Mutating a minibinder against a fungal translationally-controlled tumor protein

The target was the translationally-controlled tumor protein homolog from Byssochlamys spectabilis.

Target sequence: MIIYKDIISGDELLADTFKINEVDGVLWEADCRKYTKNKNENFELEGANPSAEDEEEDAGGEGEQVMVHDIEDQFRLVWLKTEEGMKPSKDDYKSHLKSYIKKVNNKLKENGASEETIKQFQSGAAGAMKKILANYDNYDVLMGSSMDGSAMHVLIDFREDGVTPYATLWKHGLTEYKV

Starting binder sequence: SSEDLEEVIKMAKKVVKDPKSLEELEELFGSDEDKADELYVELSFTDDPEEREKIIEEFLKEVNQ

Predicted structure:
């Protein structure tokens, strides 16, 4: 099994167990699934006092349910939200993305990536940015578990069928870790 | 984005000597912010003035087709 780690933060973001399609030479799209998860189940696994979590449940005794993406749950991705509880503005995201693309380019050079790999990234990066920004209103924006705001933002949207979620990641922002 | 336009123009002034080419850039970016962002990204890949000049020249050539 291969785990894909963020080249900047080292966060685990994806695995080869997902169906991954390469787009425009620089993006990966991974088909995801949504499922319902009991909110108290997460606290019981990590909390020291699971009985306190049950106090927030309805009188019917059923736990609060949340919808999660499989990629989000498996890699403990964090929703990126402002103080108002909204994703970043398009302008703030654009500023991040331009800085991020520069960081990835520098990381590729520092890590001794081939000239072909660097050229592939450089030739596709601006076009991919334009595509992402044109669709920005539809994306949910997530980051790795370390909450490093300078690293990759994982974008989630739905396929044209309206029910199949997919995650967009930068191919060259990932490194392989064989487990 | 107006900050990125200013930075792109600043970089172009350092390496491009043809004032007509600079005027064309300023006109384009006044009407198409996406083009300024694209050029900013491409210029960010290198600090070499000769490479930056080539990037700007190719960009202008593509825009003026």
């Amino acid at each position: 099994m291969i785990i894909y780690k963020d080249i900047i933060s080292g966060d685990e973001l994806l695995a080869d167990t997902f169906k991954i399609n390469e787009v425009d030479g620089v993006l990966w799209e991974a088909d995801c699934r949504k499922y319902t998860k009991n909110k108290n189940e997460n606290f019981e696994l990590e909390g020291a006092n699971p009985s306190a979590e049950d106090e927030e449940e309805d009188a019917g005794g059923e736990g609060e349910q949340v919808m999660v993406h499989d990629i989000e749950d498996q890699f403990r991705l964090v929703w990126l939200k402002t103080e108002e509880g909204m994703k970043p503005s398009k302008d703030d995201y654009k500023s991040h993305l331009k800085s991020y693309i520069k960081k990835v380019n520098n990381k590729l050079k520092e890590n001794g990536a081939s000239e072909e790999t660097i050229k592939q990234f450089q030739s596709g990066a601006a076009g991919a940015m334009k595509k992402i920004l044109a669709n920005y209103d539809n994306y949910d924006v997530l980051m790795g578990s370390s909450m490093d705001g300078s690293a990759m933002h994982v974008l989630i949207d739905f396929r044209e069928d309206g029910v199949t979620p997919y995650a967009t990641l930068w191919k060259h922002g990932l490194t392989e870790y064989k487990v | 984005s107006s900050e990125d336009l200013e930075e792109v123009i600043k970089m172009a002034k350092k390496v491009v000597k043809d004032p007509k080419s600079l005027e064309e850039l300023e006109e384009l970016f006044g009407s198409d912010e996406d083009k300024a962002d694209e050029l900013y990204v491409e210029l960010s890949f290198t600090d070499d003035p000769e490479e930056r000049e080539k990037i700007i020249e190719e960009f202008l050539k593509e825009v003026n087709q």

All structures and changes in binding were predicted computationally, and none was checked by measurement.

Where Asp4Pro, Glu33Asp and Glu38Asp were made in the starting binder, the first template, predicted affinity fell sharply. Pro4 lost the salt bridge to target Lys98, and the shorter Asp33 lost the one to Lys94. Asp38 still paired with target Lys130 but left Ala126, and the binder shifted.

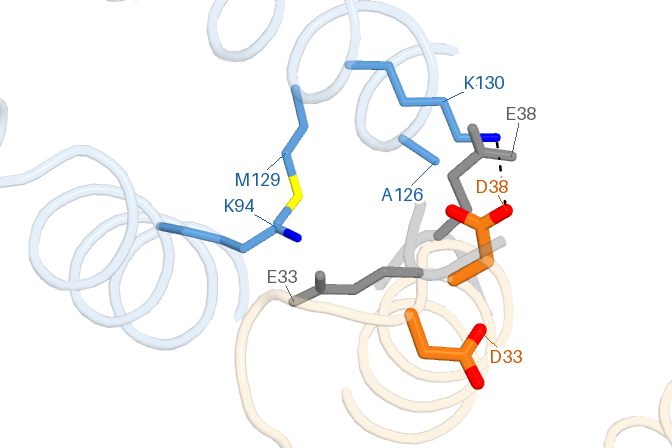
Glu38Asp and Glu33Asp near target Lys94 and Lys130, with old side chains gray, new ones orange and target residues blue. These views use one predicted model apiece and draw its polar contacts as dashes; a bond that most other predictions lack is treated as absent in the text.

Due to Asp37Tyr, Glu38His and Phe45Glu, the modelled interaction was badly undermined, and no reliable placement emerged. In the template, Asp37 paired with target Lys94 and Lys98, while Phe45 lay against Ile101, Asn105, Phe121 and Gln122. Removing salt bridges while putting a charge into that partly nonpolar patch probably cost too much.

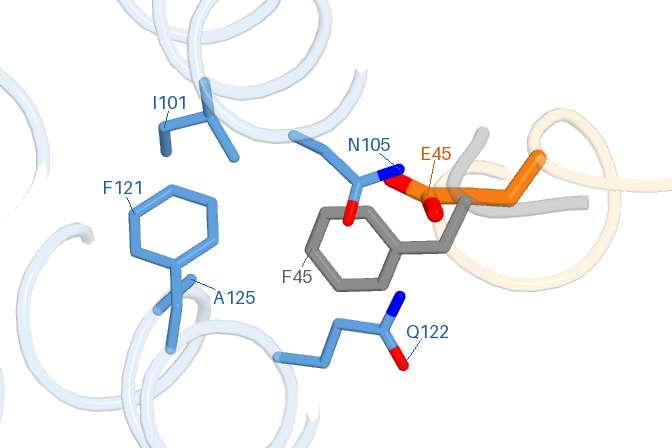
Phe45Glu laid onto the template's pose, beside target Ile101 and Phe121.

For the Asp4Asn, Glu33Ala and Phe45Tyr variant, the predicted verdict was an impaired binder. Asn4 held target Lys98 by a hydrogen bond instead of a salt bridge, and Ala33 released Lys94. Tyr45 lost target Phe121, perhaps because its hydroxyl suited that spot poorly.

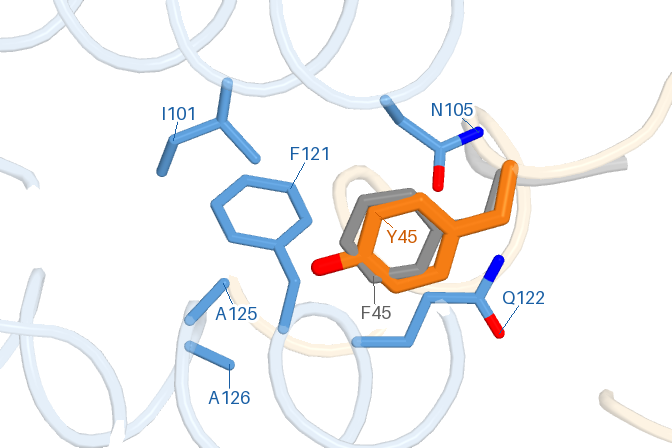
Phe45Tyr beside target Ile101, Asn105 and Phe121.

Where Asp34Leu and Lys35Tyr were made, computed affinity was roughly preserved, and the template stayed. Leu34 settled against target Lys130, which Tyr35 only grazed. Binder Ser44 lost its packing with target Lys102, possibly offsetting the gain.

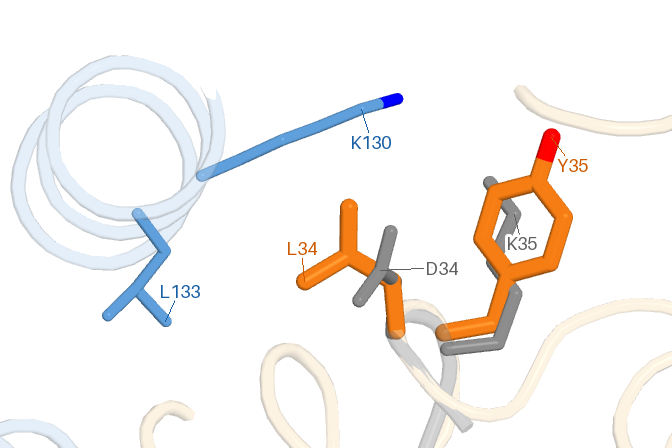
Asp34Leu and Lys35Tyr near target Lys130 and Leu133.

Due to Leu5Ile, Glu38Met and Glu42Lys, the predicted interaction was reinforced, and this variant became the template. Met38 traded the salt bridge with target Lys130 for packing against it, while keeping Ala126. Lys42 rested on target Ala126, which Glu42 had only brushed, and Ile5 made no lasting contact. A lysine has a long hydrocarbon stem, which may explain why methionine suited the target here.

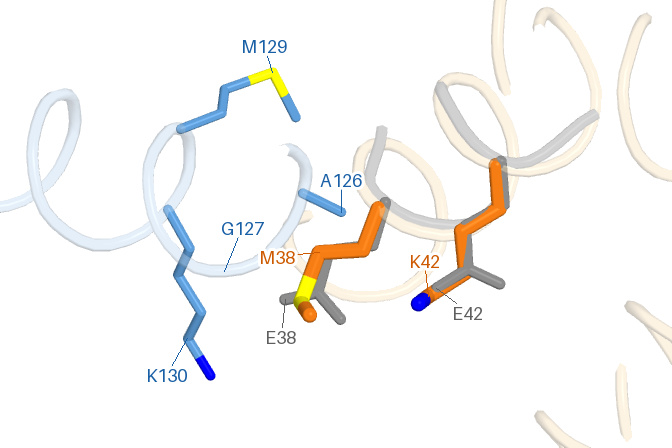
Glu38Met and Glu42Lys near target Ala126 and Lys130.

The Ser21Ala and Lys35Tyr variant was predicted to be an improved binder and became the template. Ala21 stayed off the interface, and Tyr35 scarcely reached target Lys130, but it replaced a positive charge beside that lysine. Relief of repulsion plausibly helped, as binder Asp32 gained a salt bridge to Lys130 and binder Asp34 packed against it.

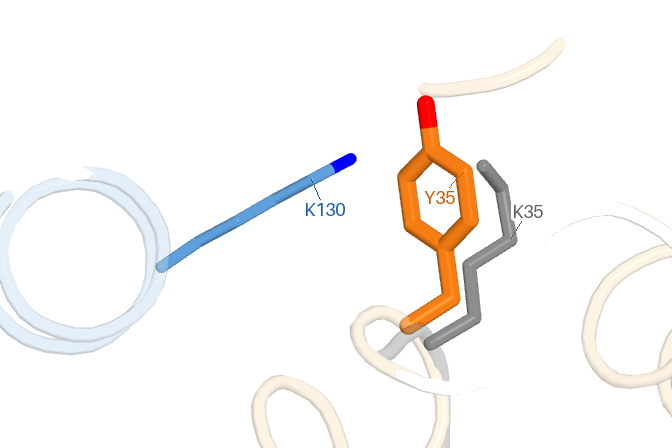
Lys35Tyr beside target Lys130.

Where Asp37His, Met38Leu and Ser44Gln were made, expected affinity dropped steeply, and the binder could not be placed with confidence. Ser44 had only skimmed target Lys102, so likelier causes were losing the acid between target Lys94 and Lys98, or branching the side chain beside Ala126.

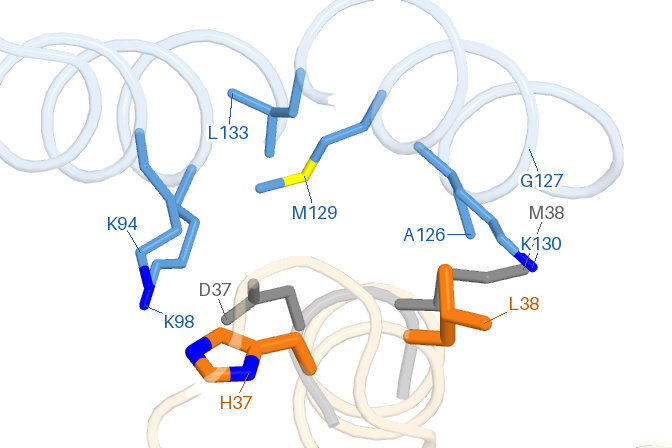
Asp37His and Met38Leu near target Lys94, Lys98, Ala126 and Lys130.

Due to Ile5Lys, Glu6Lys and Lys42Met, the computed interaction was severely undermined. Met42 still lay on target Ala126, and neither new lysine made steady contact. Nearby contacts rearranged, with binder Tyr40 leaving target Lys98 and binder Val41 leaving Ala126. Added positive charge may have been unwelcome at this lysine-rich site, but the contacts did not clearly explain so large a loss.

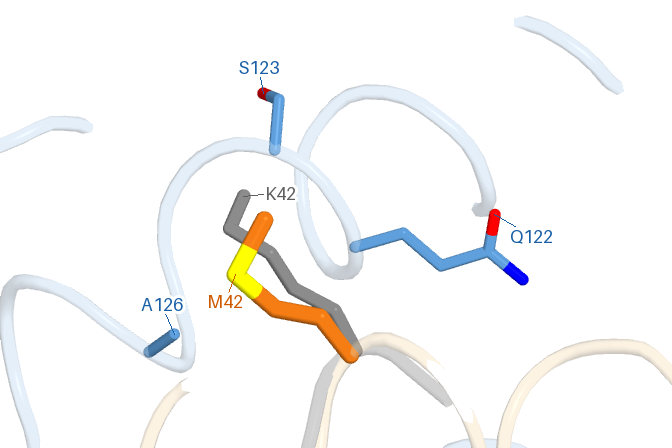
Lys42Met near target Gln122 and Ala126.

For Tyr40Val with Val41Thr, the predicted verdict was a greatly impaired binder. The small Val40 no longer reached target Lys98, and Thr41 kept Ile101 and Ala126 but lost Met129. Threonine swaps one of valine's methyls for a hydroxyl, probably a poor match for this nonpolar surface.

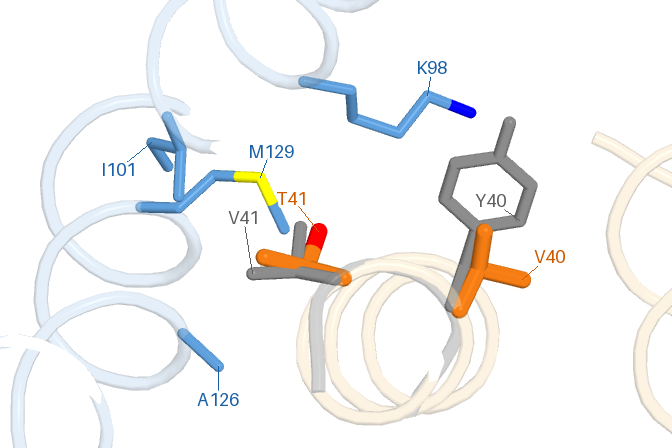
Val41Thr and Tyr40Val near target Lys98, Ile101 and Met129.

Where Asp34Glu, Asp37Glu and Phe45His were made, modelled affinity slid a long way. Glu34 formed a salt bridge with target Lys130 as binder Asp32 lost its own, and Glu37 kept target Lys94 but dropped Lys98. His45 gained hydrogen bonds to target Asn105 and Gln122 while losing Ile101 and Phe121. The new polar contacts apparently could not repay these losses.

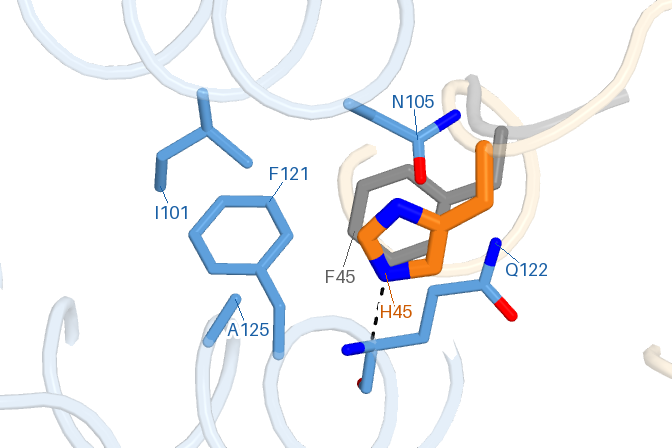
Phe45His beside target Ile101, Asn105, Phe121 and Gln122.

Due to Asp37Glu and Phe45Pro, the predicted interaction was deeply undermined, leaving no trustworthy model of the complex. Proline removed the ring that had met target Ile101 and Phe121 and may have distorted the binder's third helix. The longer acid may also have fitted less well between the target lysines.

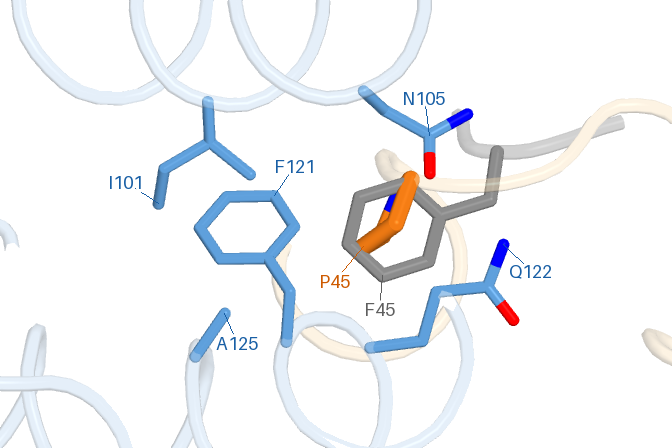
Phe45Pro beside target Ile101 and Phe121.

The Asp37Glu, Val41Phe and Phe45Tyr variant was computed to be an impaired binder. The pose shifted, perhaps to accommodate the bulky Phe41, which reached target Lys94, Lys130 and Leu133 but left Ile101. Glu37 lost its salt bridges, and Tyr45 lost target Ile101 and Phe121. A new bridge from binder Asp47 to target Lys102 evidently did not compensate.

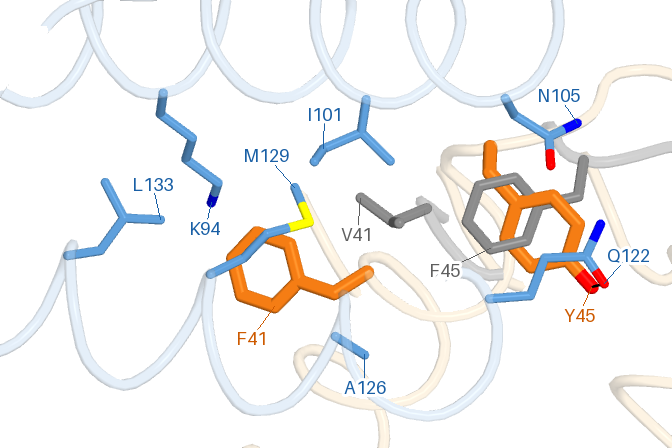
Phe45Tyr and Val41Phe near target Ile101, Asn105, Met129 and Leu133.

Where Tyr35Phe, Asp37Thr and Phe45Tyr were made, predicted affinity slipped. Phe35 leaned on target Lys130, and Thr37 touched Lys94, Lys98 and Met129 but could form no salt bridges. Tyr45 again lost target Phe121. The extra packing seemed worth less than the contacts given up.

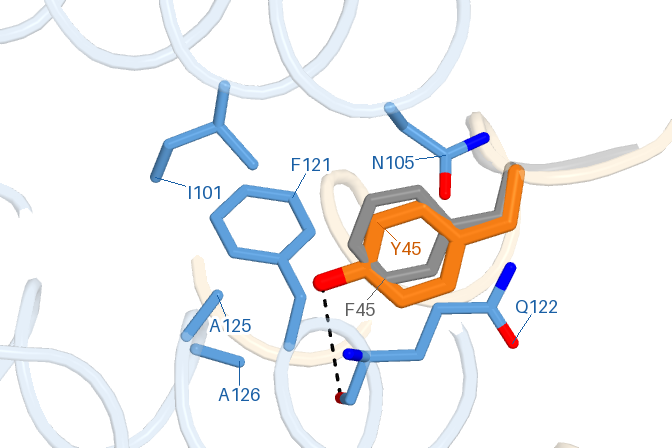
Phe45Tyr beside target Ile101, Phe121 and Gln122.

Due to Met38Glu, Tyr40Phe and Val41Arg, the modelled interaction was heavily undermined, with no dependable binding arrangement. Glu38 had been accommodated in the starting binder and Phe40 kept an aromatic ring, so the chief suspect was Arg41. It put a long, charged side chain where valine had met target Ile101, Ala126 and Met129.

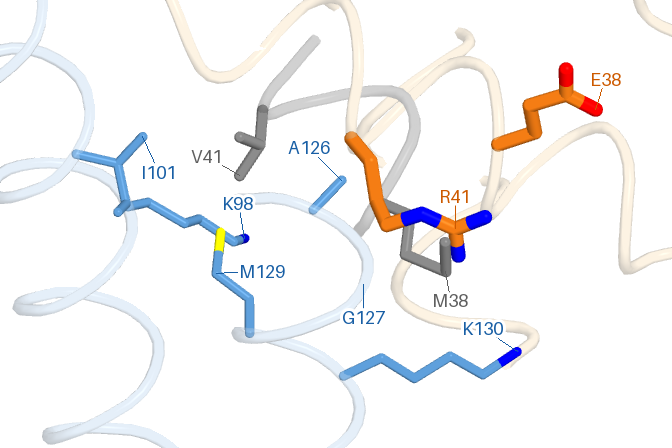
Val41Arg and Met38Glu near target Ile101, Met129 and Lys130.

For Glu3Lys, Asp34Leu and Leu43Phe, the predicted verdict was an improved binder, which became the template. Lys3 and Phe43 made no steady contact, whereas Leu34 extended its packing beyond target Lys130 to Leu133 and Ala134. Binder Tyr35 also settled onto target Lys130, and binder Val41 onto Lys98. Leu34 with Tyr35 had brought no gain in the starting binder, so its value may have depended on neighbors such as Met38, or the accompanying mutations contributed.

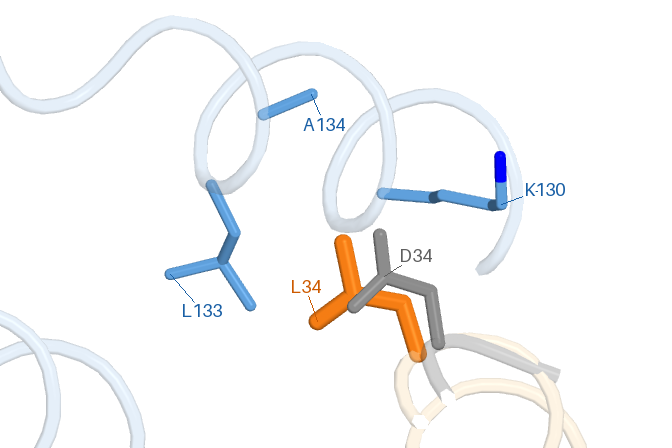
Asp34Leu beside target Lys130, Leu133 and Ala134.

Where Asp4Pro, Asp37Asn and Met38Ile were made, expected affinity plunged, and the binder's position became uncertain. In the template, Asp4 paired with target Lys94, and Asp37 with both Lys94 and Lys98. Losing both acids probably hurt, and the branched Ile38 may not have matched methionine's packing.

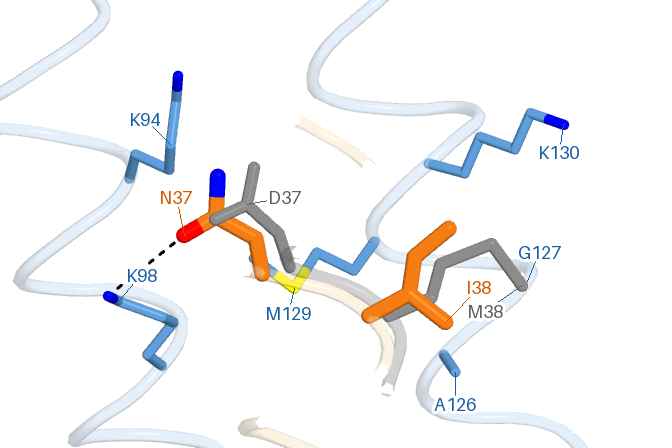
Asp37Asn and Met38Ile near target Lys94, Lys98, Ala126 and Lys130.

The best design carried Glu3Lys, Leu5Ile, Ser21Ala, Asp34Leu, Lys35Tyr, Glu38Met, Glu42Lys and Leu43Phe. It was predicted to bind far better than the starting binder, through a confidently modelled interface.

Final binder sequence: SSKDIEEVIKMAKKVVKDPKALEELEELFGSDELYADMLYVKFSFTDDPEEREKIIEEFLKEVNQ

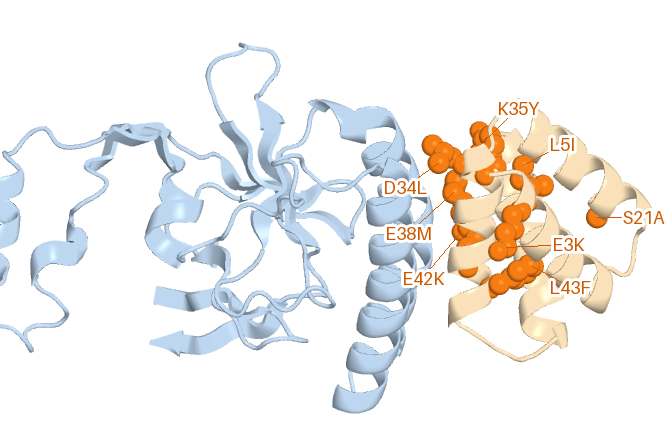
The final complex, with the target pale blue, the binder pale orange and side chains that differ from the start as orange spheres.

The predictions favored a binder whose third helix combined nonpolar packing with well-placed acids, although mutations always came in groups and each position's role remained an inference. At the center, they favored a small hydrophobic Val41 against target Ile101, Ala126 and Met129, and Phe45 reaching target Phe121. Alongside, they favored the short acid Asp37 between target Lys94 and Lys98, with aromatic Tyr40 against Lys98. Around target Ala126 to Ala134, the preferred binder residues were the uncharged Leu34, Tyr35 and Met38, with Lys42 resting on Ala126, while binder Asp4 and Asp32 supplied outlying salt bridges. The predictions argued against replacing binder Asp37 or Phe45 even with close relatives, putting polar or bulky side chains at position 41, shrinking Tyr40, or leaving a positive charge at position 35 beside target Lys130.